# Tuning a nanobody against an FDX-ACB domain

The target was the FDX-ACB domain of the phenylalanine--tRNA ligase beta subunit from *Corynebacterium efficiens*.

Target sequence: SAFPALHQDIALVVDETVPAEQVRAVVEEGAGELVETVELFDVYRSEQLGEGKKSLAFSLLFRAPDRTLTDEEANVARLAAAELAKERLGAEMR

Starting nanobody: EVQLVESGGGVVQPGGSLRLSCAASGFTISDFAMYWYRQAAGIERELIARIYTSGGTNYVDSVKGRFTISRDNSENTMYLQMNSLRAEDTGLYYCAALDIGGLLPGDGMYWGQGTLVTVSS

Predicted starting complex, target first:
């Protein structure tokens, strides 16, 4: 596509037992047609986060084939990804 | 209250250097992924560098080898060292932070106000 991509990140807290690839796949599904890539770039663990929890940070790259996306359009998709992850995996967006 | 305050912007000749600072308050920067973005006039913001909670770093190709992101946890401050500056580096530079740990209320991403960098002869 000749149109620029729009980058957003998301952090999701899940149980330690949930594989990161499973979370990545659900995020990709929930973000919908505009997402081009979903990539895990950070994993965070601490006592503050809670025993048996981890936080997974994903980089989302959005692109439309026929227009420049607005921040609002990408944010709607990002929030939809978080909602699907919550429903399927118990993920909490933080 | 969470705040990110950028400083260090200015006017510099091509080939010159600048060091930008991002002073954080209301959170501990080592618990957050931290970012530098830039925005040229009429263009969407562009991510240029990130530093992960682990301390690892990542850069876009256009700045790789010229820019260095770093942080000083004792001063709760992130930096961007910009060397070999070019005219196309001109823009408003923002720091941003992602609350990976979910330690604060809100949607997880926080932004500063920006500091202007102008590269001109």
């Amino acid at each position: 596509s000749a149109f620029p991509a729009l980058h957003q990140d998301i952090a999701l807290v899940v149980d330690e037992t949930v594989p990161a690839e499973q979370v990545r796949a659900v995020v990709e599904e929930g973000a919908g047609e505009l997402v081009e890539t979903v990539e895990l770039f950070d994993v965070y663990r601490s006592e503050q986060l809670g025993e048996g929890k981890k936080s997974l940070a994903f980089s989302l790259l959005f692109r439309a084939p026929d227009r420049t996306l607005t921040d609002e359009e990408a944010n709607v998709a990002r929030l939809a990804a978080a909602e699907l992850a919550k429903e399927r995996l118990g993920a909490e967006m933080r | 209250e969470v705040q990110l305050v950028e400083s260090g912007g200015g006017v510099v000749q091509p080939g010159g250097s600048l060091r930008l600072s991002c002073a954080a308050s209301g959170f501990t920067i080592s618990d957050f992924a931290m970012y530098w973005y830039r925005q040229a006039a009429g263009i969407e913001r562009e991510l240029i560098a990130r530093i992960y909670t682990s301390g690892g770093t990542n850069y876009v190709d256009s700045v790789k080898g010229r820019f260095t992101i770093s942080r000083d946890n004792s001063e709760n401050t992130m930096y961007l060292q910009m060397n070999s500056l070019r005219a196309e580096d001109t823009g408003l530079y923002y720091c941003a932070a992602l609350d990976i740990g979910g330690l604060l209320p809100g949607d997880g991403m926080y932004w500063g106000q920006g500091t202007l960098v102008t590269v001109s002869s």

Every structure and binding effect described here was inferred by computation, not observed in an experiment.

## The CDR3 loop

Round 1 tried L104I in the binder's CDR3 (numbering is sequential along each chain), where leucine only grazed target R94. The calculation was indifferent, and the starting design remained the current lead. Isoleucine brushed R94 just as lightly, so the side chain's branching probably mattered little.

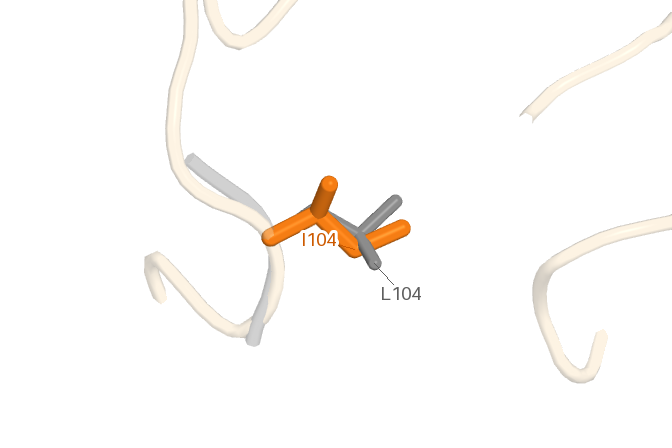
L104I, with the old binder overlaid on the new pose, the old side chain gray and the new one orange; target residues, blue elsewhere, are too distant to appear. Here and below, any dashes link polar atoms that lie close in one sampled model; the discussion ignores those that don't recur across predictions.

Round 2 made G101E at a glycine lightly touching target Y44, L49 and S55. The swap was disfavored. The variant could not be placed reliably on the target, leaving no contacts to explain the result.

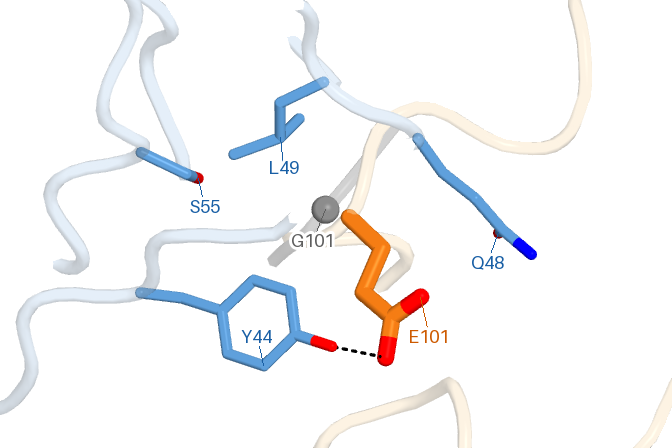
G101E with target Y44, Q48, L49 and S55.

## CDR1 and CDR2 beside the target's F41 and D42

In round 3, Y52S replaced a CDR2 tyrosine that rested against F41 and D42 on a target strand. The calculation strongly favored it, and it became the current lead. Serine kept the contact with D42, and binder A33 now met F41, although binder L98 left target A11. The bulky ring may have kept the neighboring loops from settling against the strand.

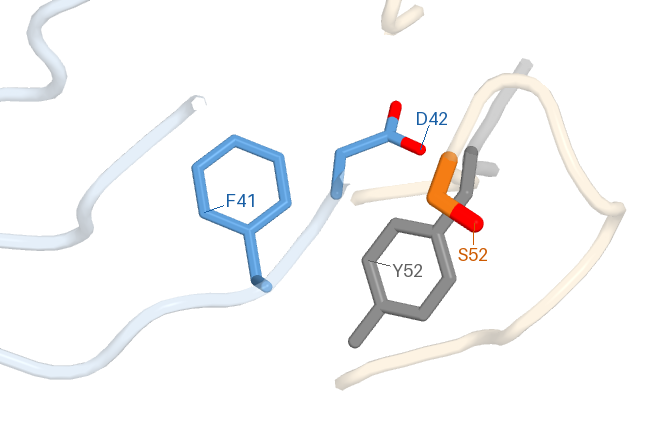
Y52S beside target F41 and D42.

Round 4 tested S52E on that serine, which lay against target D42. This was disfavored. Glutamate reached target F41, and binder Y37 gained a hydrogen bond to target H7, but the new carboxylate sat near that of D42. Charge repulsion and added bulk were the likely costs.

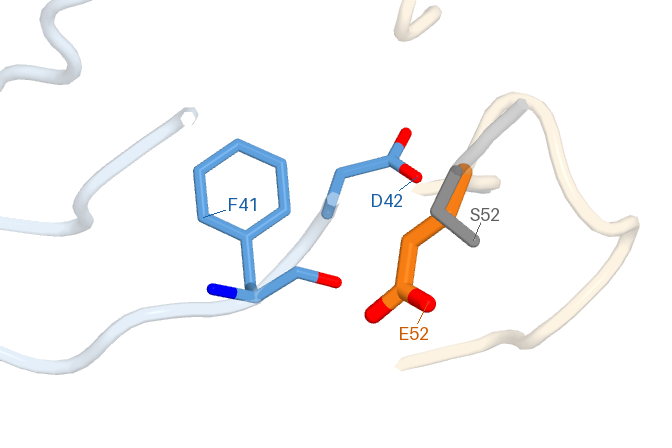
S52E beside target F41 and D42.

With S52L, round 5 traded the same serine next to target D42 for a hydrophobic residue. The calculation strongly disfavored it. Leucine took up target F41 while binder A33 lost it, and binder T53 lost its packing and backbone hydrogen bond with D42. New contacts elsewhere, including a salt bridge from binder R45 to target D71, apparently could not offset the disruption.

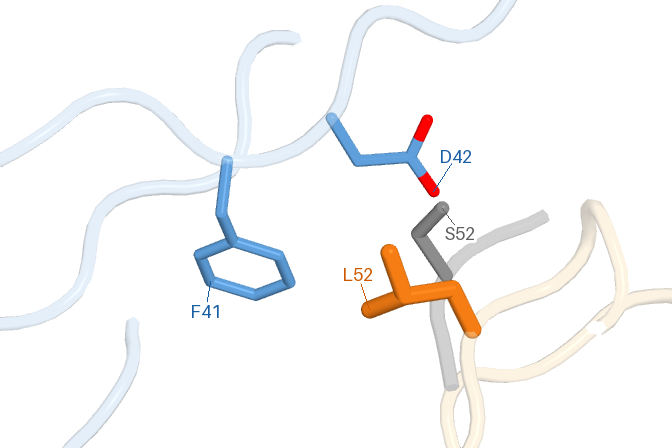
S52L beside target F41 and D42.

Round 6 revisited CDR3 with G101D, at the glycine skimming target Y44, L49 and S55. It was heavily disfavored. As with glutamate, no dependable pose emerged. The loop may need glycine's small size or backbone freedom, or may tolerate negative charge poorly.

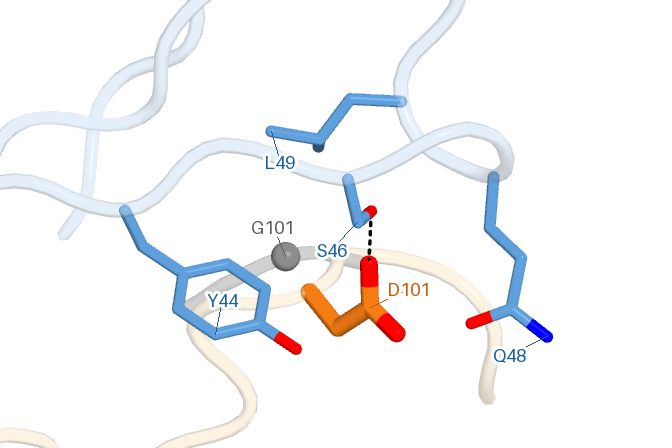
G101D with target Y44, S46, Q48 and L49.

Round 7's swap, T53P, removed a threonine that lay against target D42 and Y44 and hydrogen-bonded to D42, including through the backbone. The calculation showed no real preference, so threonine stayed. Proline, which has neither a hydroxyl nor a backbone NH, kept only the Y44 contact. Binder S52 and the backbone of S54 formed hydrogen bonds to D42 instead, plausibly making up the loss.

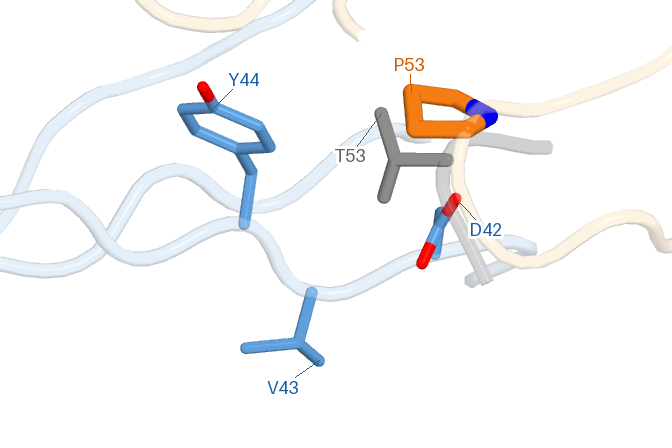
T53P with target D42, V43 and Y44.

In round 8, A33V enlarged the CDR1 alanine touching target F41. The calculation favored this swap, and it joined Y52S in the current lead. Valine had the same partner, and its extra methyl groups probably covered the aromatic ring more fully.

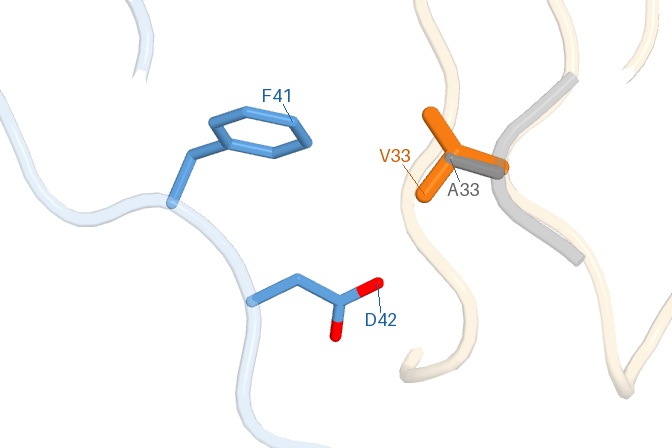
A33V beside target F41 and D42.

Round 9 tried S52T, adding a methyl group to the serine against target D42. The variant was disfavored. Threonine touched both F41 and D42 on the target, so reaching more residues was no guarantee of improvement. Even a small branch may crowd this spot.

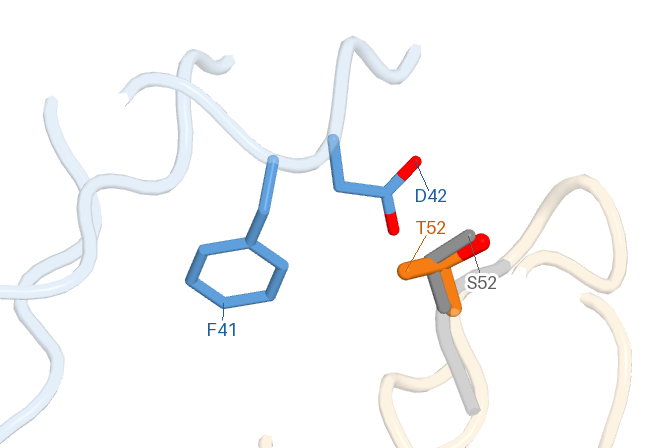
S52T beside target F41 and D42.

## Around the target's D9 and F41

Round 10 made R50Y in CDR2, where arginine formed a salt bridge with target D9 and leaned on target F41. It was strongly disfavored by the calculation. Tyrosine preserved the F41 contact but had no positive charge to offer D9, which pointed to the salt bridge as the important loss.

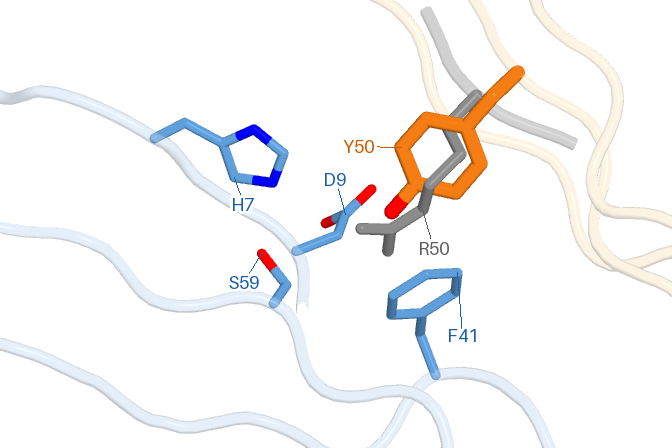
R50Y with target H7, D9, F41 and S59.

R50I, in round 11, replaced the same link to target D9 and F41 with a branched hydrophobic residue. Again the calculation disfavored the swap by a wide margin. Isoleucine scarcely reached F41, and although binder V33 gained contact with target D42, that was presumably a poor substitute for the charge pair.

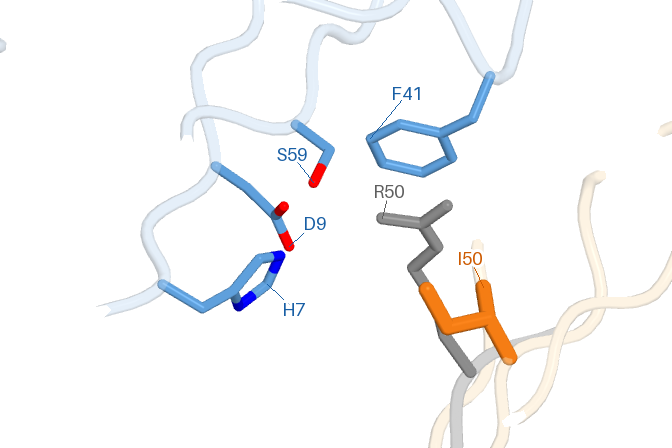
R50I with target H7, D9, F41 and S59.

Round 12 tested S52F at the serine adjoining target D42. The calculation disfavored it. Phenylalanine lay against target F41 and D42, as the original tyrosine had, and binder R50 gained a hydrogen bond to target S59. Serine had now outranked every larger residue tried here, suggesting limited room, though size alone did not explain the differing penalties.

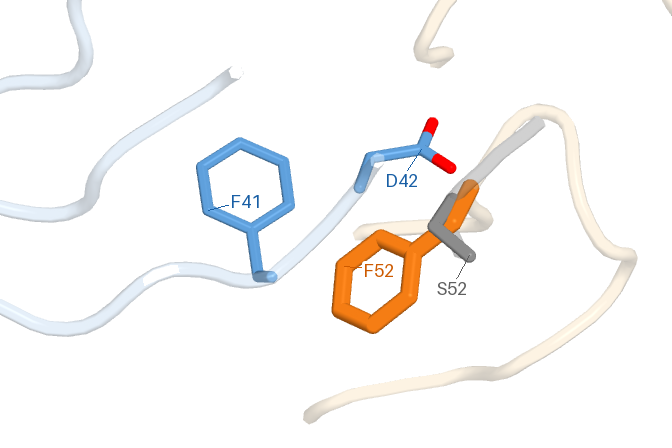
S52F beside target F41 and D42.

In round 13, Y35F removed the hydroxyl from a CDR1 tyrosine that both touched target D9 and hydrogen-bonded to it. This swap was disfavored. The ring still met D9, and binder V33 picked up target D42, but the hydrogen bond was gone. That hydroxyl therefore seemed a useful partner for the D9 carboxylate.

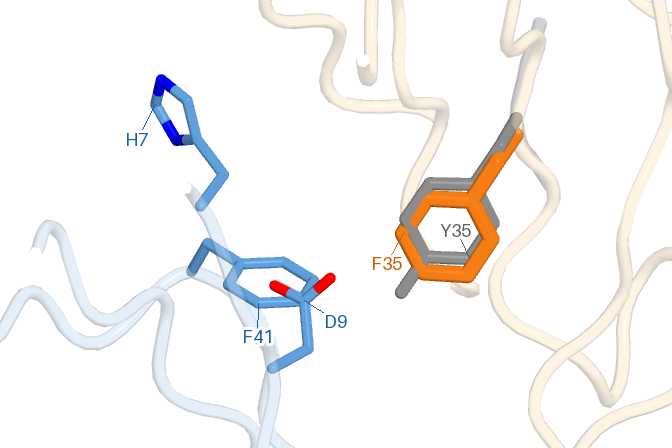
Y35F with target H7, D9 and F41.

## CDR2 and CDR3 along the target's strands

Round 14 introduced N58F at a CDR2 asparagine with no consistent target contact. It was favored by the calculation and was carried into the current lead alongside Y52S+A33V. Phenylalanine settled against target H7, probably extending the interface with a broad ring suited to histidine's flat side chain.

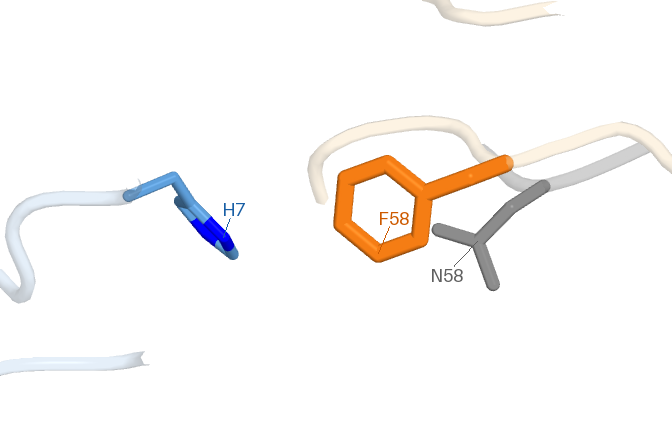
N58F beside target H7.

Round 15 tried I100F in CDR3, where isoleucine nestled against target A11, D42 and Y44 and made a backbone hydrogen bond to target S55. The calculation sharply disfavored it. Phenylalanine contacted target Y44, L49 and S55 but gave up A11, D42 and the hydrogen bond, while binder F58 lost target H7. Despite some gains elsewhere, the ring seemed the wrong shape for the space isoleucine had filled.

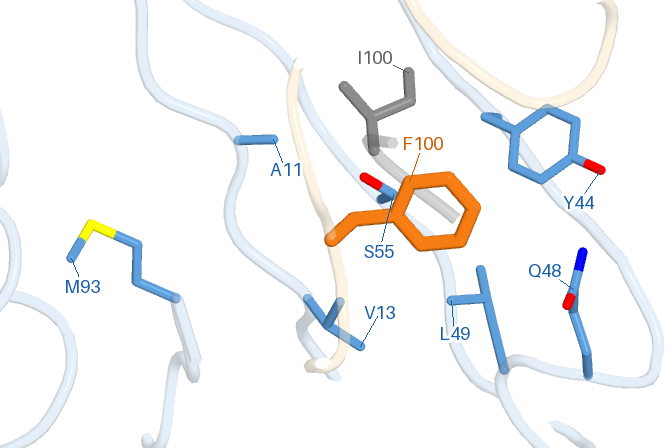
I100F with target A11, V13, Y44, Q48, L49, S55 and M93.

In round 16, R50S put a short polar residue in place of the arginine spanning target D9 and F41. The variant was strongly disfavored. Serine made no lasting contact with the target. Aromatic, aliphatic and polar replacements had all lost the salt bridge, strengthening the case for its importance.

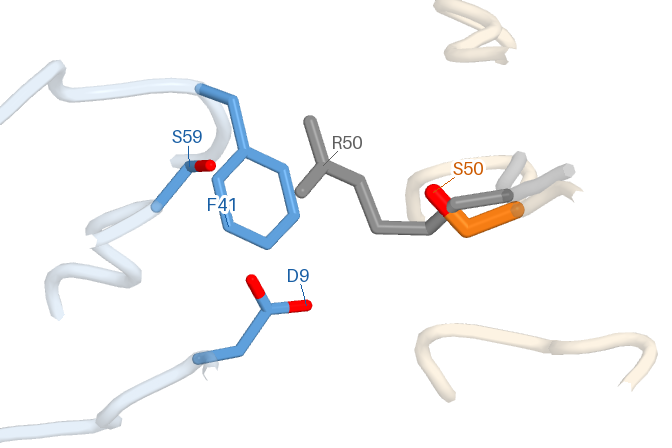
R50S with target D9, F41 and S59.

Round 17 applied G101E to the current lead, whose glycine just brushed target Y44 and L49. The calculation disfavored the swap. The binder shifted, leaving glutamate in faint contact with target R94, which binder D31 and F32 also engaged. Meanwhile, binder E44, F58 and I100 lost their packing against target D71, H7 and A11, respectively. Glutamate apparently did not fit the previous arrangement.

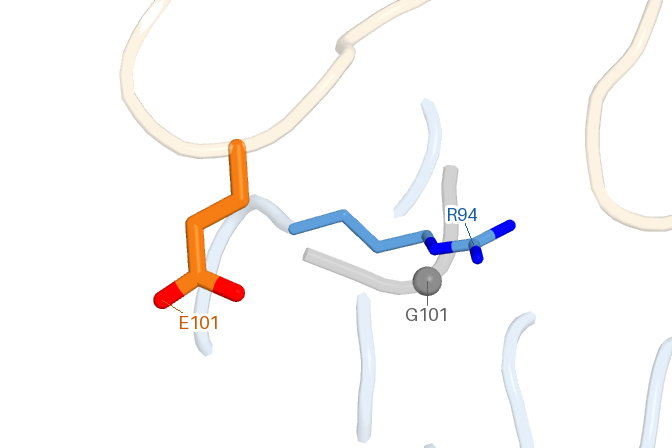
G101E with target R94, the old binder overlaid on the new pose.

## The whole interface

The best design overall was A33V+Y52S+N58F. The calculation strongly favored it over the start, and its interface was predicted with confidence.

Final nanobody: EVQLVESGGGVVQPGGSLRLSCAASGFTISDFVMYWYRQAAGIERELIARISTSGGTFYVDSVKGRFTISRDNSENTMYLQMNSLRAEDTGLYYCAALDIGGLLPGDGMYWGQGTLVTVSS

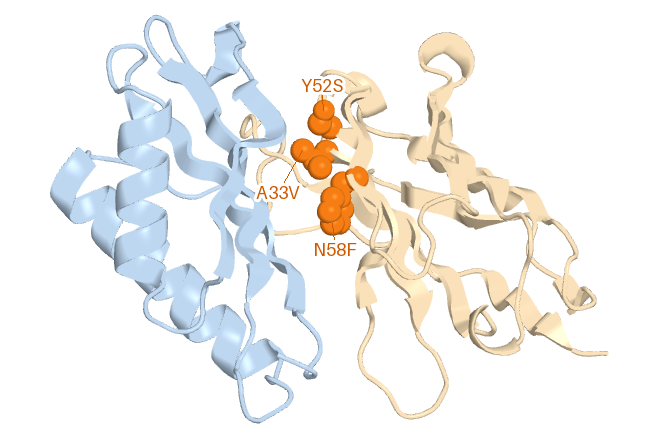
The final complex, with the target pale blue, the binder pale orange and the side chains that differ from the start as orange spheres.

The predictions favor a close fit around target F41 and D42. On the binder, that means a small serine at 52 and a modest hydrophobic residue, valine, at 33. They also favor polar partners for target D9, namely binder R50 for its charge and Y35 for its hydroxyl. Phenylalanine at binder position 58 adds packing against target H7, while isoleucine at 100 suits the surface formed by target A11, D42 and Y44.

There is some latitude at binder positions 53 and 104, where proline and isoleucine, respectively, made little difference. For predicted binding, the changes to avoid in the binder are larger residues at 52, loss of the positive charge at 50 or the hydroxyl at 35, a bulky ring at 100, and an acidic residue in place of G101.